The target was a NimC/NimA family protein from Bacillota: MNKIVEALKKAGTFFIATEDGDQPRVRPFGAVLEYDGKPYLCTGNAKPCFAQMKANPKVEISATYPDHSWLRLTAKVEPIDSDDIRAAMLEEYPELKGMYHVGDGIFEVLEIKEASGGIYSFGAEPVIL

The starting antibody Fv, numbered sequentially along each chain, was: VH: EVQLVQSGAEVKKPGESLKISCKGSGYDFTKYSIGWVRQMPGKGLEWMGDIAPDSSLTYYSEKFKVQVTISADKSISTAYLQWSSLKASDTAMYYCARVKIRRTFFIDYWGQGTLVTVSS VL: DIVMTQTPLSLSVTPGQPASISCRSSQSLLGFNGVNYLHWYLQKPGQSPQLLIYEASNRFEGVPDRFSGSGSGTDFTLKISRVEAEDVGVYYCMQSLGLSDTFGQGTKVEIK

The predicted pose of the binder on its target:
Amino acid sequence: MNKIVEALKKAGTFFIATEDGDQPRVRPFGAVLEYDGKPYLCTGNAKPCFAQMKANPKVEISATYPDHSWLRLTAKVEPIDSDDIRAAMLEEYPELKGMYHVGDGIFEVLEIKEASGGIYSFGAEPVIL
Amino acid sequence: EVQLVQSGAEVKKPGESLKISCKGSGYDFTKYSIGWVRQMPGKGLEWMGDIAPDSSLTYYSEKFKVQVTISADKSISTAYLQWSSLKASDTAMYYCARVKIRRTFFIDYWGQGTLVTVSS
Amino acid sequence: DIVMTQTPLSLSVTPGQPASISCRSSQSLLGFNGVNYLHWYLQKPGQSPQLLIYEASNRFEGVPDRFSGSGSGTDFTLKISRVEAEDVGVYYCMQSLGLSDTFGQGTKVEIK
């Protein structure tokens, strides 16, 4: 079980920061998939965040947990052209089938690569992922 | 057939150490986390923590974090719950549980339980 | 930790009659993915617990369709449309959001 996938699923909602030229941008995500041991995100290719990730693959990911600890990850994202991974994402999150389908030319999956960081809290040692 | 088989009942004295086991079979042990759940006599269920066997990443309930150690040996498909010094208040039934992860986390299969009795 | 509160703590039900169990959480269990981190278990007398409902409303394999789950956010309900003798036991809700899971106190269901 991939540690990054587990930490993101435990958060339920996580935020991804991207670069838009010299302007930081951030928005929520809720879907993450493990496929062949690797973590994947998804989005539509018409969304500004997809263009931003293509222009600069460096992202920051953050979330809070109910105990007031927080996740922070530094990573890169890479679009992966795989209908098998698209299908797996839609099977794990059937709610997405209202917006996307395999082969629609819109639905993108992105591998989270080179992730580093952990779960932090006040007054305790961080859990390094 | 998915099975979680726990080690047998234990009768111990306060201050003794104990390590109980949970062996998983009928599935790929490395693809699921193993959780531990305590049930004190006549009481409800309490989640203690869980472990991902492939990474050894472990999450503990704050209540149990310094009282027990959760570990796994993936080469023999076995998870462990361990005390360095038992107390009478540790008398309880202990279940291991398989944690399925998809979009959330839930227990899909349970072990038969290990009764631990700690008395003077 | 998220506190899970079940009501009632005990039920006596005439066979064939409906039963309803409430579970409330101290904070929302709804993820941004649109899924509730709330699950229901049954512990029959002398047995290990077993999964009934996962993610608020999905019946686990082999669970009869007289069991149904509903609710979202902080307020959830398990319903048994017609209670049978084999449904006797203690029902628990459980949340799995965040780093710690928590169970409700349990609801004991008995036959009158």

All structures and effects on binding described here were inferred by computation, not observed.

Round 1 tested VH V99W in CDR-H3, and predicted binding was far weaker than for the starting design, which remained the baseline. Valine had made no consistent contact with the target, and with tryptophan the complex could not be modelled reliably. The large ring may have disturbed the loop, but the contacts offered no explanation.

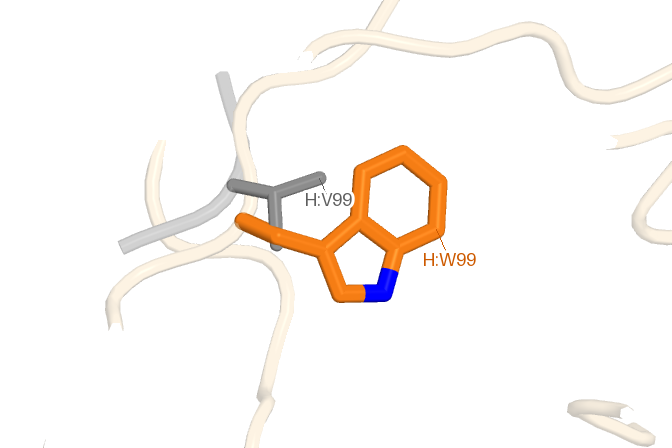
VH V99W, with no target residue near enough to show; close-ups have the old side chain in gray, the new in orange and target residues in blue. These views use one predicted model apiece and draw its polar contacts as dashes; a bond that most other predictions lack is treated as absent in the text.

In round 2, VL L97G in CDR-L3 was predicted to diminish binding sharply. Leucine had only grazed target K10, A11, G12 and P66, yet the variant had no dependable binding mode. Glycine perhaps left the loop too flexible.

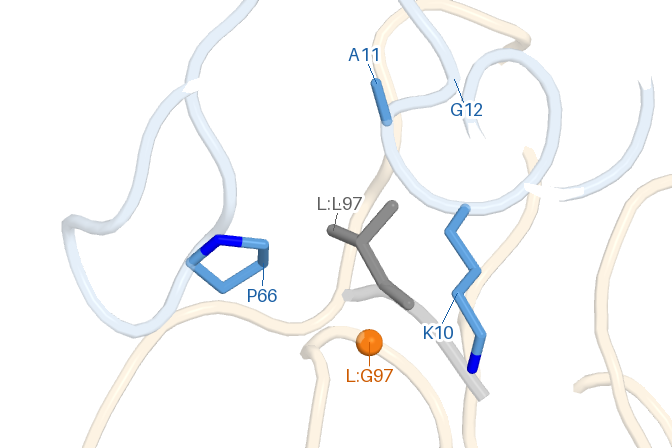
VL L97G beside target K10, A11, G12 and P66.

Round 3 made VH Y59G in CDR-H2, which was predicted to be deleterious. Tyrosine had rested against target E6, K10 and I119, whereas glycine kept no regular contact, and VH S55 also lost target K3. The ring probably supplied a useful surface for isoleucine and the hydrocarbon stems of the charged residues.

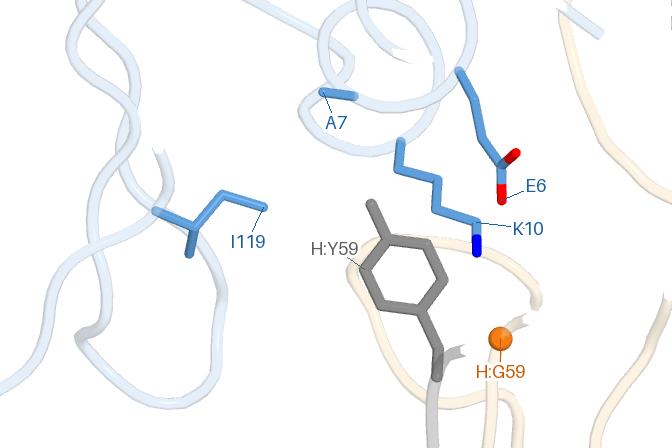
VH Y59G with target E6, A7, K10 and I119.

With VL G98Y in round 4, predicted binding was much weaker. This CDR-L3 glycine had formed a main-chain hydrogen bond with the backbone of target K10, and the variant could not be placed with confidence. Such a close approach likely left little room for a side chain.

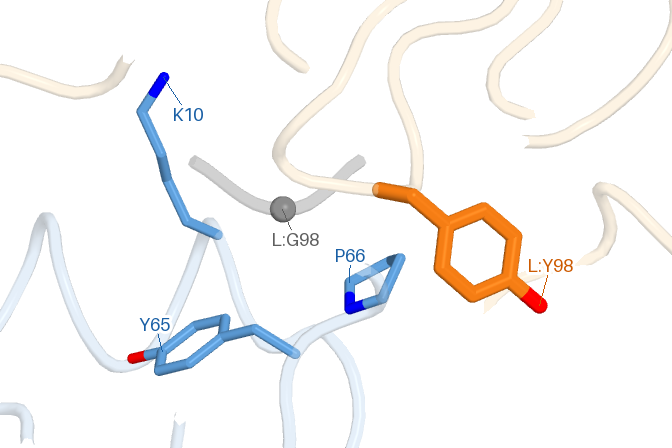
VL G98Y near target K10, Y65 and P66.

Round 5, VH Y32E in CDR-H1, was predicted to be neutral and was not kept. Neither residue engaged the target consistently. Elsewhere, VH R103 gained a hydrogen bond to the backbone of target E92 while VH Y59 lost target I119, changes that may have offset each other.

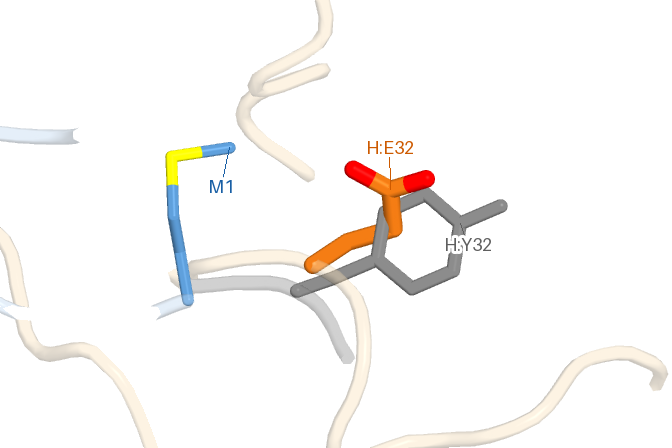
VH Y32E with target M1.

In round 6, VH I101E in CDR-H3 was predicted to boost binding. Isoleucine had lain against target M1. Glutamate kept that contact and added packing and a salt bridge with target K9, which apparently outweighed the like charge of nearby target E34. VH F105 also gained contact with target M1, and VL L97 with target P66. This variant became the baseline.

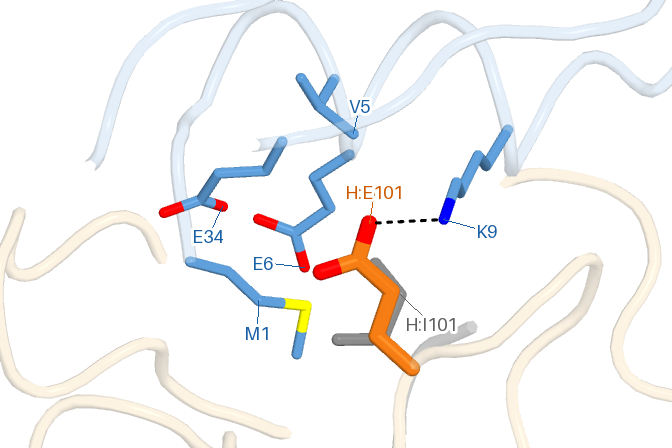
VH I101E among target M1, V5, E6, K9 and E34.

Round 7 introduced VH A52N in CDR-H2, and predicted binding was stronger. Alanine had scarcely reached target E6. Asparagine packed against it and hydrogen-bonded both to it and to the backbone of target M1. The neutral amide seemed to suit this polar spot, although VH D54 lost its own bond to target M1 and VL Q27 lost target P66. The substitution joined VH I101E in the baseline.

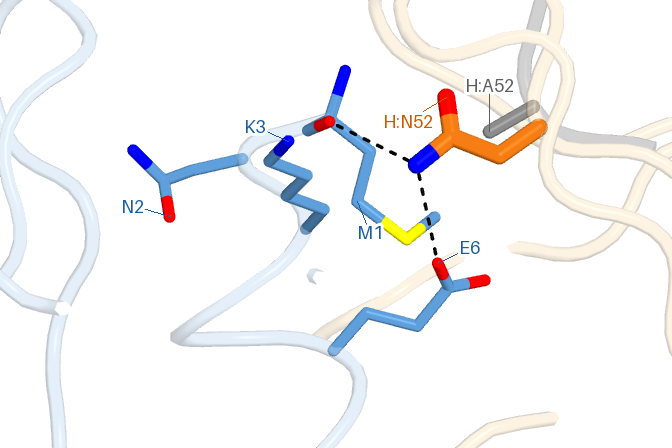
VH A52N with target M1, N2, K3 and E6.

Round 8 tested the reversion VH E101I, which left predicted binding essentially unchanged. Isoleucine touched both target M1 and K9. The salt bridge disappeared, as did the contact of VH F105 with target M1, but so did the like-charge proximity to target E34 and E92. In this background, the benefits and costs of the charge may have balanced. The baseline kept glutamate.

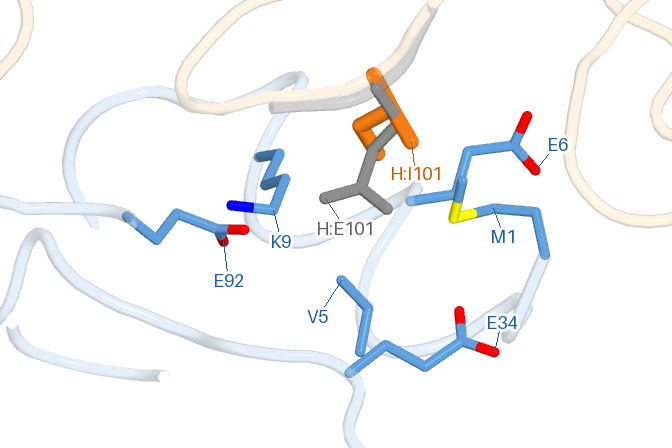
VH E101I amid target M1, K9, E34 and E92.

VL Y37T in CDR-L1, the substitution of round 9, was predicted to diminish binding. Tyrosine had hydrogen-bonded to the backbone of target K9 and leaned on target G12, and threonine was presumably too short for either. The main-chain bond from VH R102 to target K9 also vanished. A new contact between VH L57 and target V127, with relief of like-charge pairings at target E6 and E34, evidently did not compensate.

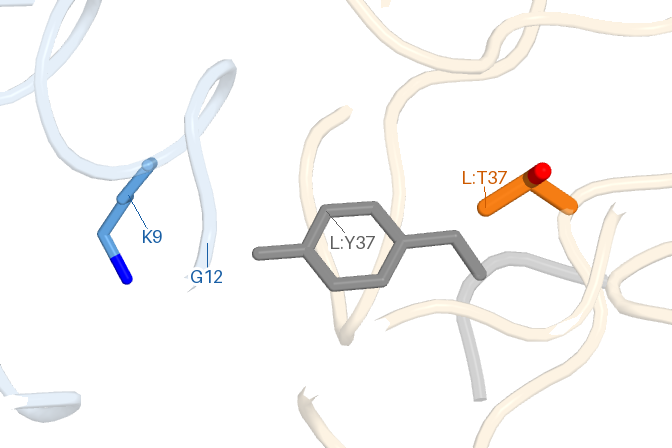
VL Y37T next to target K9 and G12.

Round 10 combined VH K31N + E101V + R102S and was predicted to be neutral, leaving the baseline in place. In CDR-H1, VH position 31 stayed marginal to the interface. Valine preserved packing with target M1 and K9 without the salt bridge. Serine retained arginine's hydrogen bond to target K9, which came from the main chain and so probably needed no particular side chain.

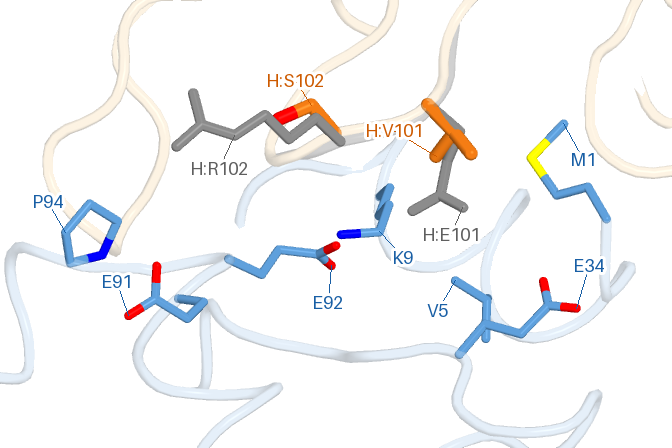
VH E101V + R102S with target M1, K9, E34, E91 and E92.

For VH E101Y + VH R103I + VL N33R in round 11, predicted binding was weaker. Tyrosine exchanged the salt bridge with target K9 for a hydrogen bond to target E34. Isoleucine still met target Y93 but gave up packing with target E92 and the salt bridge to E95. The new VL arginine paired with target E95 instead, and added target A31 to the G30 and Y93 contacts. Its neighbour VL F32 lost a backbone bond with target G12, suggesting a shifted CDR-L1, though no single substitution could be blamed.

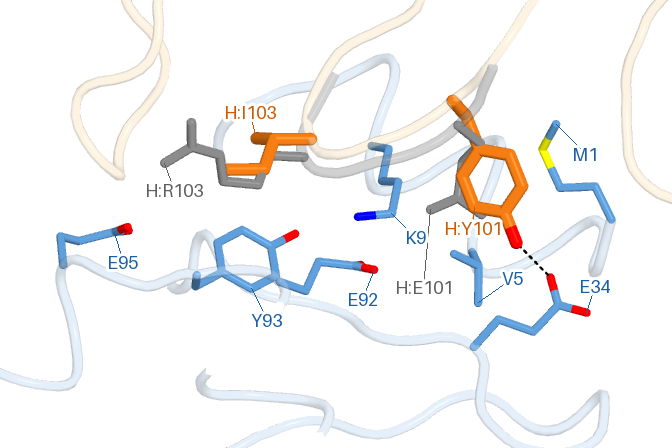
VH E101Y + R103I near target K9, E34, E92, Y93 and E95.

Round 12, VH S55G + VL G31I + VL L97V, was predicted to be strongly deleterious. Glycine dropped serine's contact with target K3, isoleucine settled against target G12, and valine maintained the contact with target P66. Elsewhere, VH N52 lost its hydrogen bond to target E6, VL F32 its backbone bond with target G12, and VL N33 its packing with target Y93. The cost may have been spread over both chains.

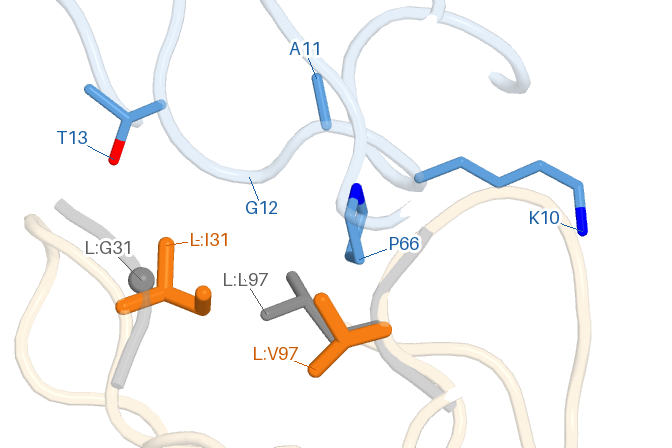
VL G31I + L97V beside target K10, G12, T13 and P66.

In round 13, VH N52E + VH R103K + VL G98Q was predicted to diminish binding greatly. No trustworthy complex emerged, so only the old contacts gave clues. Glutamate put a negative charge where asparagine had bonded to target E6, lysine altered the partner of target E95, and glutamine added bulk beside target K10. Crowding at VL position 98 would agree with round 4, but the effects were not separated.

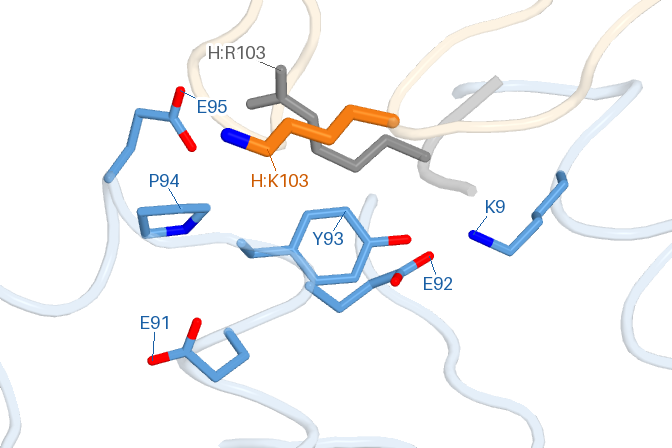
VH R103K with target E92, Y93, P94 and E95.

Round 14 tried VH L57K in CDR-H2, and predicted binding was far weaker. Leucine had brushed target K3, V127 and L129. Lysine packed against target V127, while VH Y59 lost target I119. A positive charge may have been unwelcome on a largely hydrophobic patch near target K3, although these modest contact changes did not explain so large an effect.

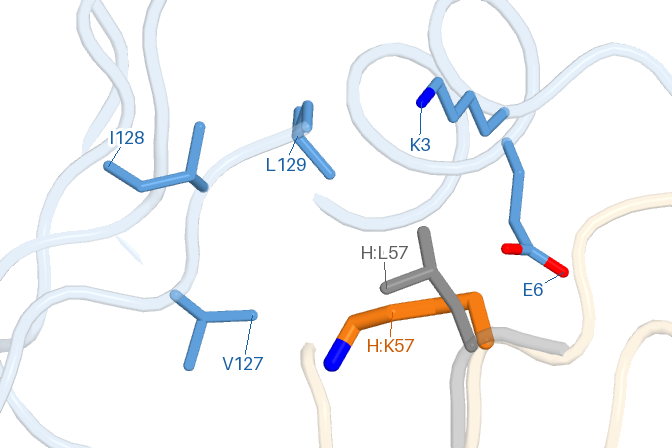
VH L57K near target K3, V127, I128 and L129.

VH R102K, in round 15, was predicted to be neutral and was not adopted. The main-chain hydrogen bond to target K9 persisted, as it had with serine, supporting the view that this position worked chiefly through its backbone.

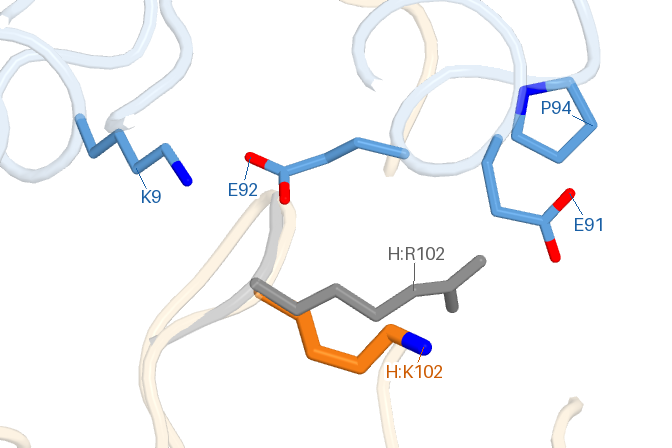
VH R102K with target K9, E91, E92 and P94.

Round 16 combined VH D54A + VL G31T + VL V35Y and was predicted to be beneficial. Alanine, like aspartate, only skimmed target M1. In CDR-L1, threonine turned a glancing contact into packing and a hydrogen bond with the backbone of target G12. Tyrosine packed against and hydrogen-bonded to target E95, which valine had hardly reached. The backbone bond with target G12 passed from VL F32 to VL N33, and VL F32 lost target G30. VH R103 traded its salt bridge with target E95 for a bond to the backbone of target E92. The new hydroxyl groups plausibly helped, but none of the substitutions was tested alone. All three entered the baseline.

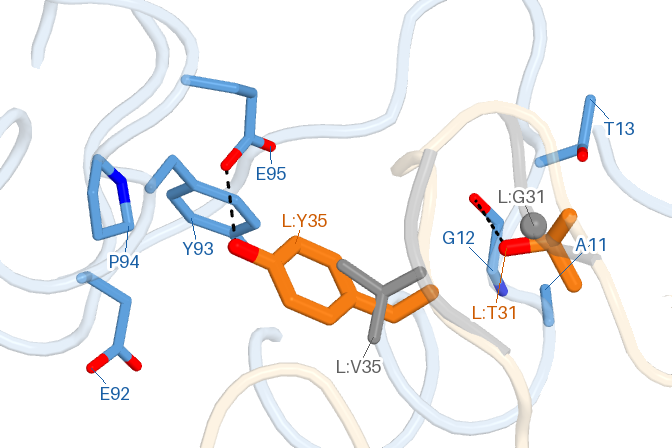
VL G31T + V35Y with target G12, T13, Y93 and E95.

The best design thus carried VH A52N + D54A + I101E and VL G31T + V35Y, and its predicted binding was far stronger than that of the start: VH: EVQLVQSGAEVKKPGESLKISCKGSGYDFTKYSIGWVRQMPGKGLEWMGDINPASSLTYYSEKFKVQVTISADKSISTAYLQWSSLKASDTAMYYCARVKERRTFFIDYWGQGTLVTVSS VL: DIVMTQTPLSLSVTPGQPASISCRSSQSLLTFNGYNYLHWYLQKPGQSPQLLIYEASNRFEGVPDRFSGSGSGTDFTLKISRVEAEDVGVYYCMQSLGLSDTFGQGTKVEIK

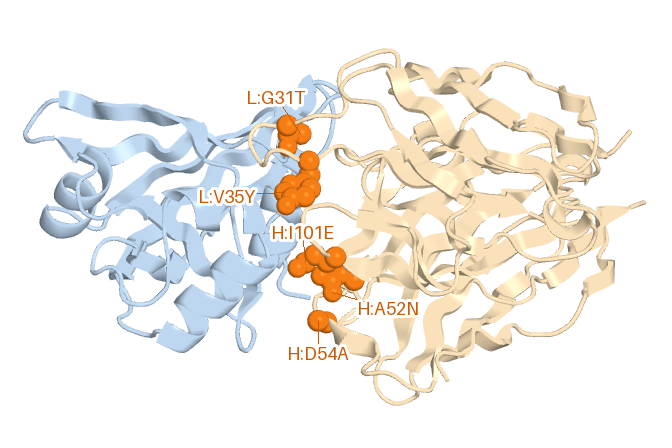
The whole final complex, with the target in pale blue, the binder in pale orange and side chains that differ from the start as orange spheres.

Overall, the predictions favored a binder that hydrogen-bonded along the target backbone from K9 to T13. That meant tyrosine at VL 37, glycine at VL 98, and the main chains of VL F32, VL N33 and VH 102, where the side chain could vary. Near target M1 and E6, they favored a neutral amide at VH 52. VH 101 packed against target M1 and K9, and once VH N52 was present, a branched hydrophobic residue served about as well as glutamate. Aromatic packing came from VH Y59, along with the unvaried VH F105 and VL F32. Hydroxyl-bearing residues at VL 31 and 35, facing target G12 and E95, were favored as a set with alanine at VH 54.

The predictions disfavored bulky replacements at VH 99 or VL 98, glycine at VH 59 or VL 97, a short side chain at VL 37, and lysine at VH 57.